The target was the organic hydroperoxide resistance transcriptional regulator.

Target sequence: MKAEKILTEQDRYNLLTGNVPLLFNRFLVQQFKLNNINLTREQWSVLVPLWKQQGCSQQAIVDFTHRDKPSITRLIDQLEKEGYVERRSHPTDRRQNLIYLTNKGKEIEEKVMYIVNNVTERATRGLSENQIMEIKNFFQHIQNNIQNEMV

Starting binder sequence: GAAELSSRDRDLTAELALSPDFQRAAAAGTEEGRRRQEELQAELLDRVEERKLEERGENPEEIESSFRLTLLAISMFLHFYANGFPMLDYMINN

In silico complex, binder last:
Amino acid sequence: MKAEKILTEQDRYNLLTGNVPLLFNRFLVQQFKLNNINLTREQWSVLVPLWKQQGCSQQAIVDFTHRDKPSITRLIDQLEKEGYVERRSHPTDRRQNLIYLTNKGKEIEEKVMYIVNNVTERATRGLSENQIMEIKNFFQHIQNNIQNEMV
Amino acid sequence: GAAELSSRDRDLTAELALSPDFQRAAAAGTEEGRRRQEELQAELLDRVEERKLEERGENPEEIESSFRLTLLAISMFLHFYANGFPMLDYMINN
């Protein structure tokens, strides 16, 4: 299987193992900790939809994050224990609970996003603006295709 | 131009991400699931590389640069998608 290739074997190894995304995530979490933000990437993923809209059902968070329901339940429990979210009864259907941000959960958004922006800028240092835009367009295209298939 | 990532490569990546095989492997959270994800990704990378090699004679240096960026983007997207990274949402909207 040593046909003429553009990629070296090391390039293929790094791409297939997802080494770059993994390093990026570890760097981000380290920066959260340095700024006294004790959030995992999974916890952050749950907060994102809540920062966009208060009062999300657990199912809406499952749909947004594409994680299994037991994992989302555990993450919501952790965030509630840490004081970032709380469960409240649905205003028109008492059988449902909605997940709301506390004041602590609302206040941490700006701090988290500042760190995310800073980490992203540092990690993409040396890439041209055109290269960054191509990656963003690539991601947007793929996400649109997926969303169009998920009716 | 040639630095623009191919619409076809984007469509193929979305097709893989939506495939039952990939989604089942990603949801499993097991070593076997990770190996299956890598197999599926390797198949996609091979297809993209073969296509780029066929195009190489027209703009070789630009195509090689675009190709490496394409493969990095594919790898990042699939790993972010499979692991539910909020970074995917951030990168799309920023």

All structures were modeled, and every effect on binding described here is a prediction rather than a measurement.

The first design carried Pro86→Tyr in binder helix 5, where the proline rested against target Trp44 and Ser45. It scored below the starting sequence, which remained the baseline. The variant could not be placed reliably, so the idea that tyrosine was too bulky here is only an inference.

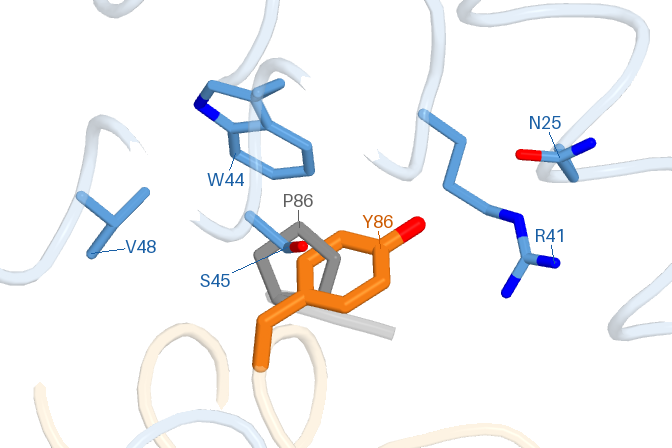
Pro86→Tyr near target Trp44 and Ser45, with the old side chain in gray, the new one in orange and target residues in blue. Each close-up shows one of several predicted models, with close polar atoms joined by dashes; the description keeps to bonds found in a majority of the models.

Asp11→Leu replaced a binder helix 1 residue that hydrogen-bonded to target His141 and Asn145. Computed binding went down, and the modeled arrangement was uncertain. A leucine side chain cannot form those bonds, which may explain the drop.

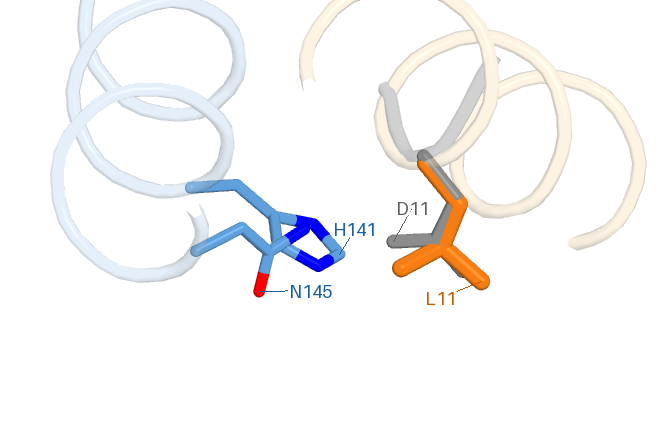
Binder Asp11→Leu beside target His141 and Asn145.

His79→Met + Asn83→Arg altered binder helix 4. His79 had contacted target Thr17, Gly18 and Pro21 and hydrogen-bonded to the Gly18 backbone, while Asn83 only grazed target Arg41 and Arg67. The pair ranked lower than the baseline. No dependable structure emerged, and neither change could be singled out.

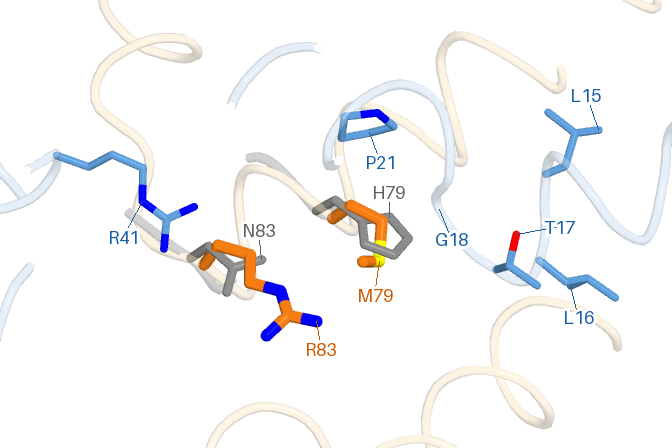
His79→Met + Asn83→Arg with target Thr17, Gly18, Pro21 and Arg41.

In the binder loop before helix 5, Phe85→Asp replaced a ring lying against target Asn25 and Arg41. This design scored far above the start and became the baseline. Asp85 formed a salt bridge with Arg41, suggesting that a complementary charge suited the arginine much better than an aromatic ring. Contacts also shifted elsewhere, including a new salt bridge from binder Glu49 to target Arg12.

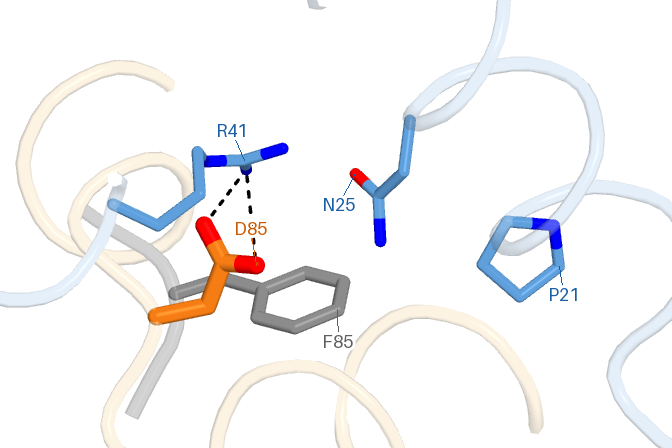
Phe85→Asp near target Pro21, Asn25 and Arg41.

Binder His79, now lying against target Pro21 and Leu22, was changed alone in His79→Glu. The result was inferior by the score. Glutamate touched target Gly18 and Pro21 but not Leu22, and a carboxylate probably suited this largely nonpolar patch less well than the histidine ring.

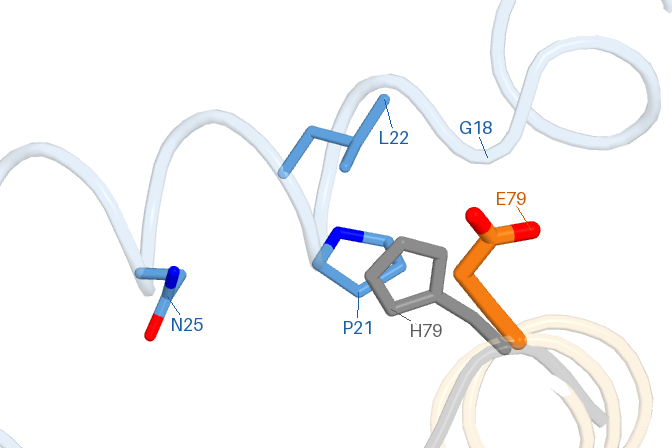
His79→Glu beside target Gly18, Pro21 and Leu22.

Arg10→Thr + Pro86→Met changed both ends of the binder. Arg10 had contacted target Phe138 and hydrogen-bonded to His141, and Pro86 had met target Trp44 and Ser45. Computed binding fell sharply. The new residues kept those contacts, with Thr10 adding target Ile142 and Met86 adding Phe64 and Thr65, so local contacts did not explain the fall. Losing a rigid proline at the start of helix 5 would fit the earlier tyrosine result, although the changes were not separated.

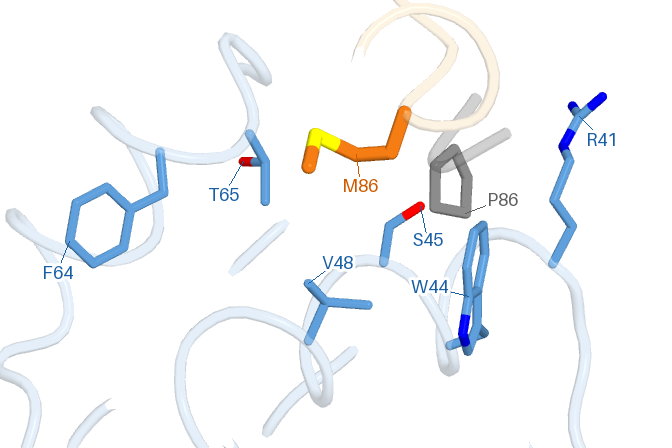
Pro86→Met among target Trp44, Ser45, Phe64 and Thr65.

In binder helix 4, Ala73→Tyr + Phe77→Gln replaced an alanine facing target Phe138 and a ring nestled against target Phe139, Ile142 and Ile146. The design ranked far lower than the baseline and had no trustworthy placement. Crowding at position 73, lost hydrophobic contact at position 77, or both could have been responsible.

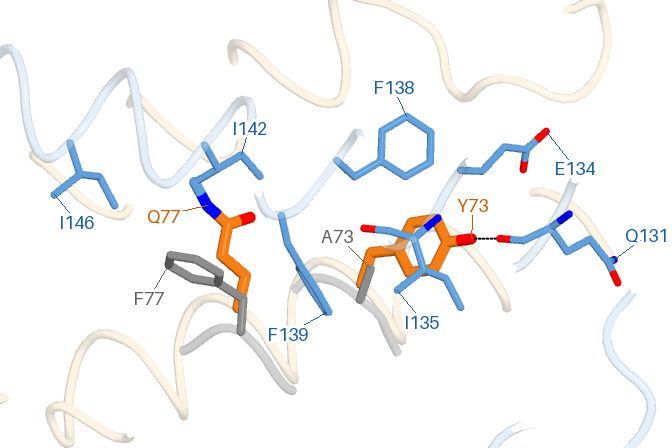
Ala73→Tyr + Phe77→Gln with target Phe138, Phe139, Ile142 and Ile146.

Asp85→Gln put a neutral amide in place of the binder's salt-bridge partner for target Arg41. It scored far below the baseline, so Asp85 stayed. Although the new contacts were uncertain, the result supported the inference that this site favored negative charge over polarity alone.

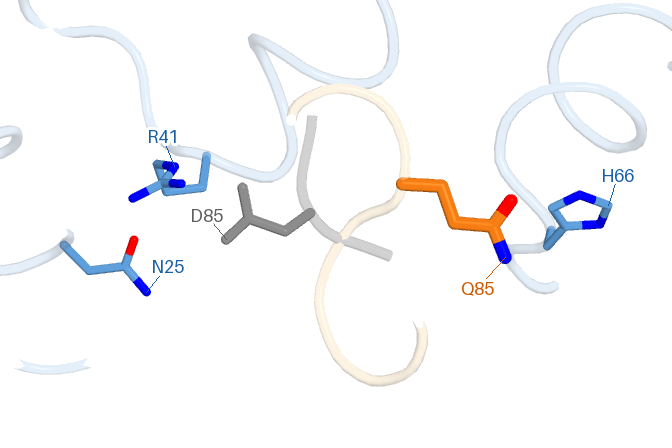
Asp85→Gln, laid onto the earlier design's pose, near target Asn25, Arg41 and His66.

Ala14→Ser added a hydroxyl where binder helix 1 met target Ile142 and Asn145. Computed binding was essentially unchanged, and alanine was retained. Serine kept both neighbors and hydrogen-bonded to Asn145, perhaps only repaying the cost of taking its hydroxyl out of water.

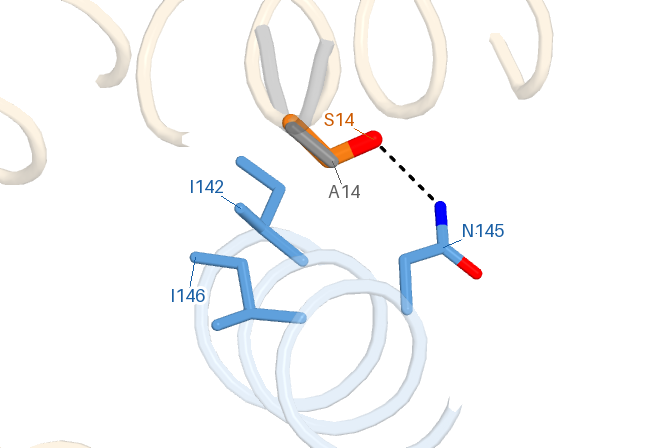
Ala14→Ser beside target Ile142, Asn145 and Ile146.

Leu71→Ala shortened a binder helix 4 side chain that lay against target Leu15. The design ranked higher and became the baseline. Ala71 hardly reached Leu15, but binder Ser75 now packed against it, and binder Glu38 and Gln41 met target Leu16. The smaller residue may have let the neighboring helices settle against this patch.

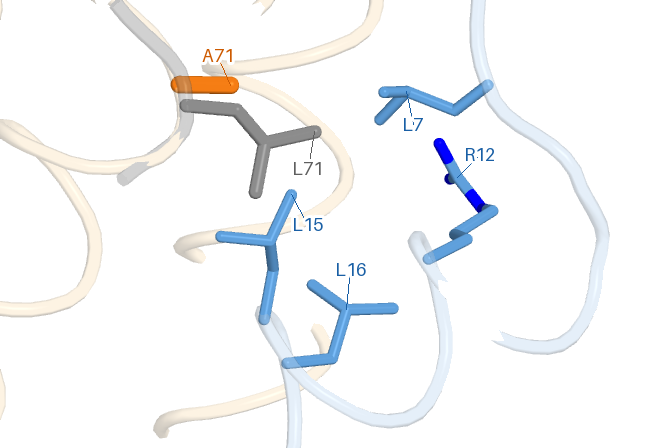
Leu71→Ala near target Leu7, Arg12, Leu15 and Leu16.

The next design combined Glu49→Phe + Tyr81→Ala. Glu49, in binder helix 3, had formed a salt bridge with target Lys5 and a hydrogen bond to the Ile6 backbone, while Tyr81, in helix 4, touched target Ile146. The combination was markedly inferior by the score. Phe49 lay against target Met1, Lys2, Ala3 and Ile6, Ala81 made no lasting contact, and binder Asp46 lost its salt bridge to target Arg12. Either rearrangement around the target's N-terminus or loss of the tyrosine could have contributed.

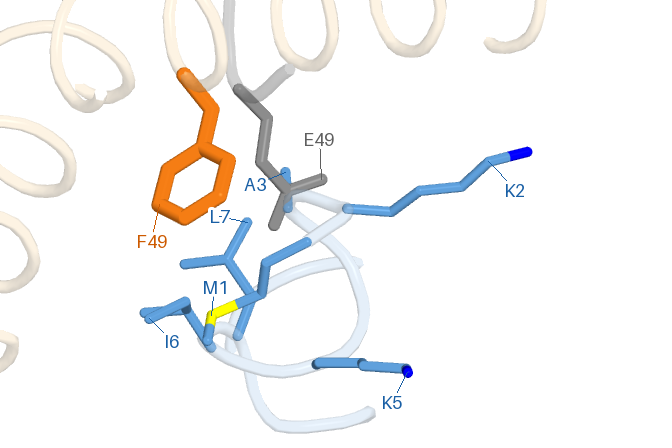
Glu49→Phe with target Met1, Lys2, Ala3, Lys5 and Ile6.

Arg10→Lys + Glu49→Leu replaced the same binder glutamate along with the arginine that contacted target Asn137, Phe138 and His141. This design scored about level with the baseline and was not kept. Lys10 still touched Phe138 and His141 but lacked the hydrogen bond to His141, and Leu49 only brushed the target. The original polar contacts thus seemed dispensable, unless the changes offset each other.

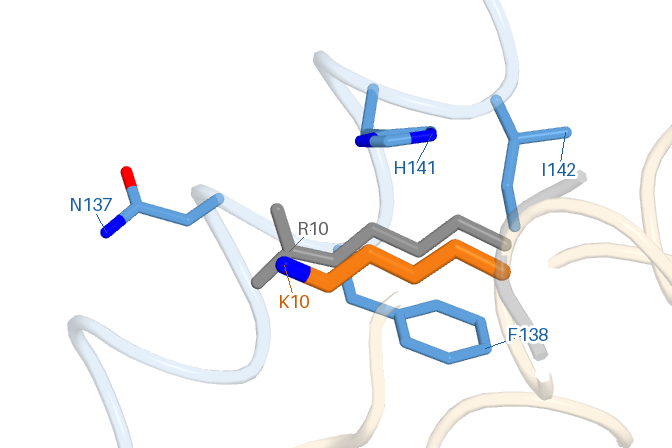
Arg10→Lys beside target Asn137, Phe138 and His141.

Within binder helix 3, Glu38→Arg + Leu53→Ile changed residues touching target Leu16 and Thr17, and target Ile6, respectively. The ranking hardly moved, and the baseline stood. Both replacements kept the same partners, suggesting some tolerance of charge at position 38 and branching at position 53.

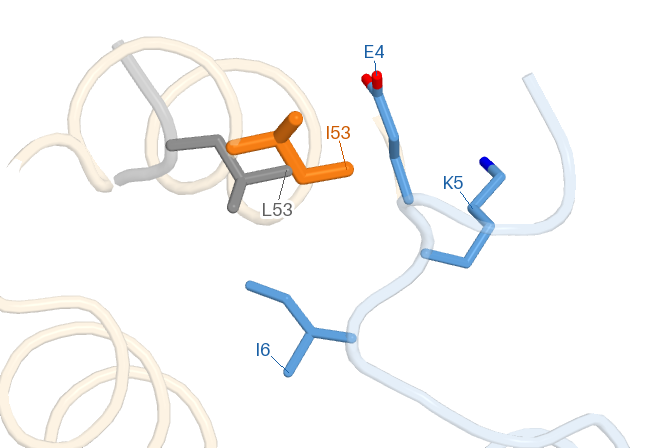
Leu53→Ile near target Glu4, Lys5 and Ile6.

Met91→Ile exchanged a binder helix 5 residue resting on target Phe139. Computed binding stayed about the same, and methionine was retained. Isoleucine met the same ring, so either hydrophobic side chain appeared adequate.

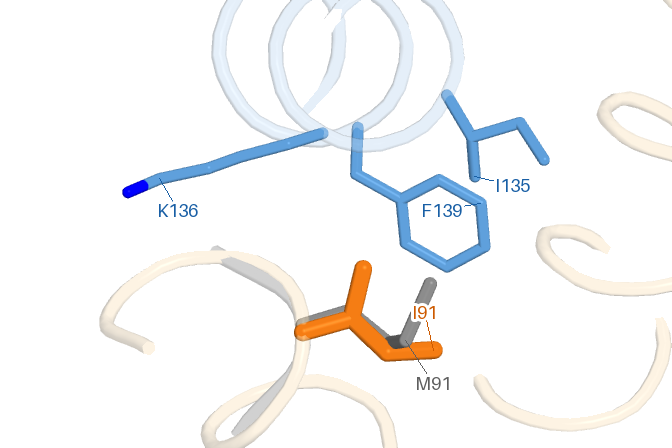
Met91→Ile with target Ile135, Lys136 and Phe139.

Leu69→Tyr was made where binder helix 4 contacted target Gln131, Glu134 and Ile135. It ranked alongside the baseline and was not carried forward. Tyrosine hydrogen-bonded to Glu134 and the Gln131 backbone, but losses elsewhere, including the bond from binder Asp11 to target His141, may have canceled any benefit.

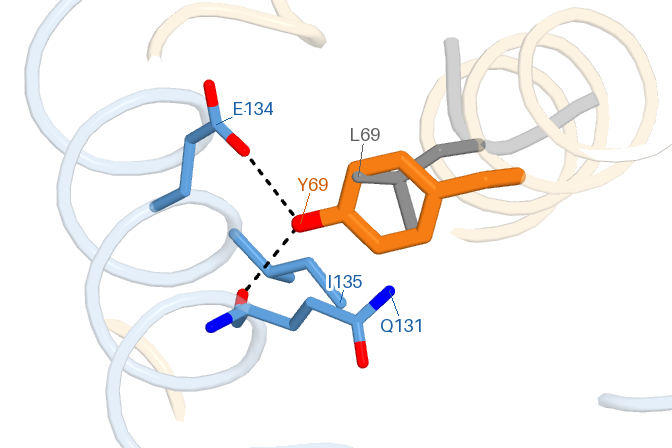
Leu69→Tyr beside target Gln131, Glu134 and Ile135.

Glu64→Ser trimmed a binder helix 4 side chain that leaned on target Ile6. The score showed no clear difference, leaving the baseline in place. Serine scarcely reached Ile6, which suggested that this contact contributed little.

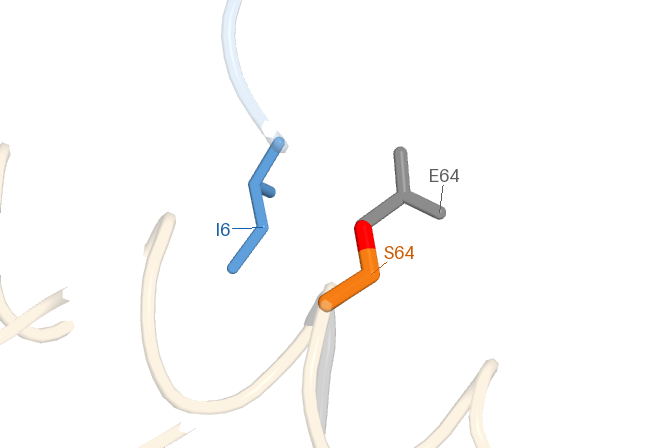
Glu64→Ser near target Ile6.

In binder helix 1, Asp9→Ala + Arg10→Ala removed adjacent charges. Asp9 had only skimmed target Phe138, whereas Arg10 contacted target Asn137 and Phe138 and hydrogen-bonded to His141. Computed binding went up, and the pair entered the baseline. Both alanines sat against Phe138, and Ala10 still touched His141. Small, nonpolar, helix-favoring residues plausibly suited this aromatic surface, though neither change was tested alone.

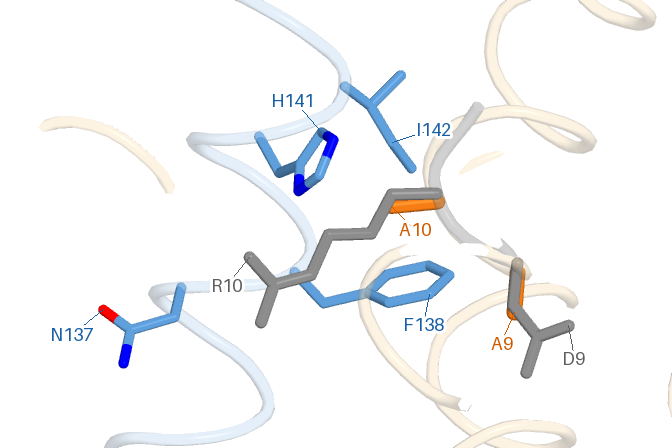
Asp9→Ala + Arg10→Ala with target Asn137, Phe138, His141 and Ile142.

Phe77→Tyr added a hydroxyl to the binder ring contacting target Phe139, Ile142 and Ile146. The design was comparable to the baseline by the score, and phenylalanine stayed. Tyrosine lost Ile146 but kept Phe139 and Ile142, apparently preserving enough of the ring's packing.

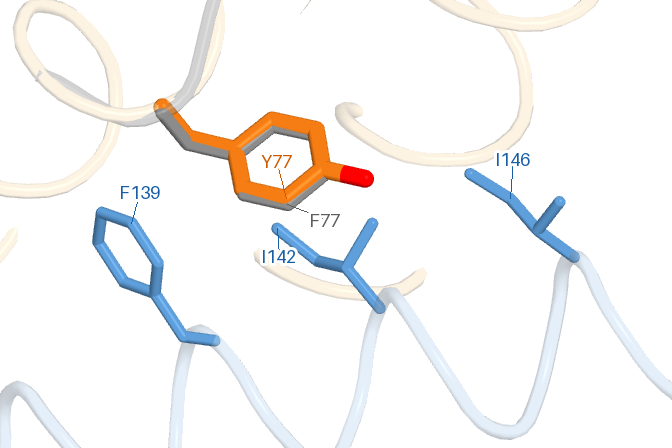
Phe77→Tyr among target Phe139, Ile142 and Ile146.

The best design overall carried Asp9→Ala + Arg10→Ala + Leu71→Ala + Phe85→Asp. It ranked far higher than the start, and its interface was predicted with confidence.

Final binder sequence: GAAELSSRAADLTAELALSPDFQRAAAAGTEEGRRRQEELQAELLDRVEERKLEERGENPEEIESSFRLTALAISMFLHFYANGDPMLDYMINN

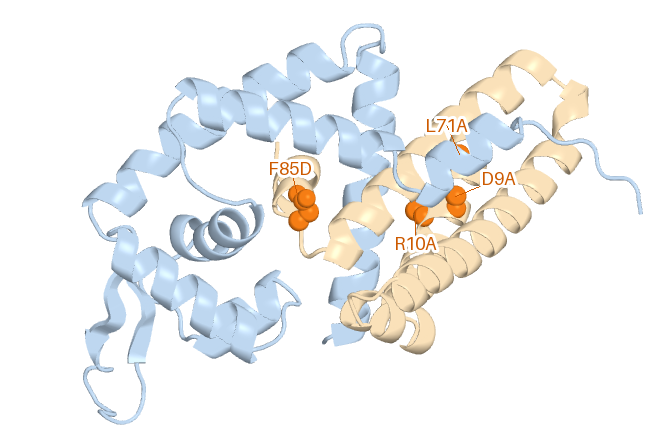
The whole final complex, with the target in pale blue, the binder in pale orange and side chains that differ from the start as orange spheres.

Taken together, the predictions favored a largely hydrophobic interface with selected polar contacts. The clearest preference was for aspartate at binder position 85, opposite target Arg41, where phenylalanine and glutamine both scored far lower. Alanine was favored at binder position 71, near target Leu15, and jointly at positions 9 and 10, against target Phe138. Around target Phe139, the models accepted phenylalanine or tyrosine at binder position 77 and methionine or isoleucine at position 91. They also favored keeping binder Asp11 for its hydrogen bonds to target His141 and Asn145, binder His79 against target Pro21, and binder Pro86 against target Trp44 and Ser45.

The predictions argued against larger residues at binder position 86, leucine at 11 and glutamate at 79. Ala73→Tyr + Phe77→Gln and Glu49→Phe + Tyr81→Ala were strongly disfavored, although each was assessed only as a pair. Added hydrogen bonds at binder positions 14 and 69 brought no clear gain, so matching charge and side-chain size appeared to matter more for predicted binding than adding contacts.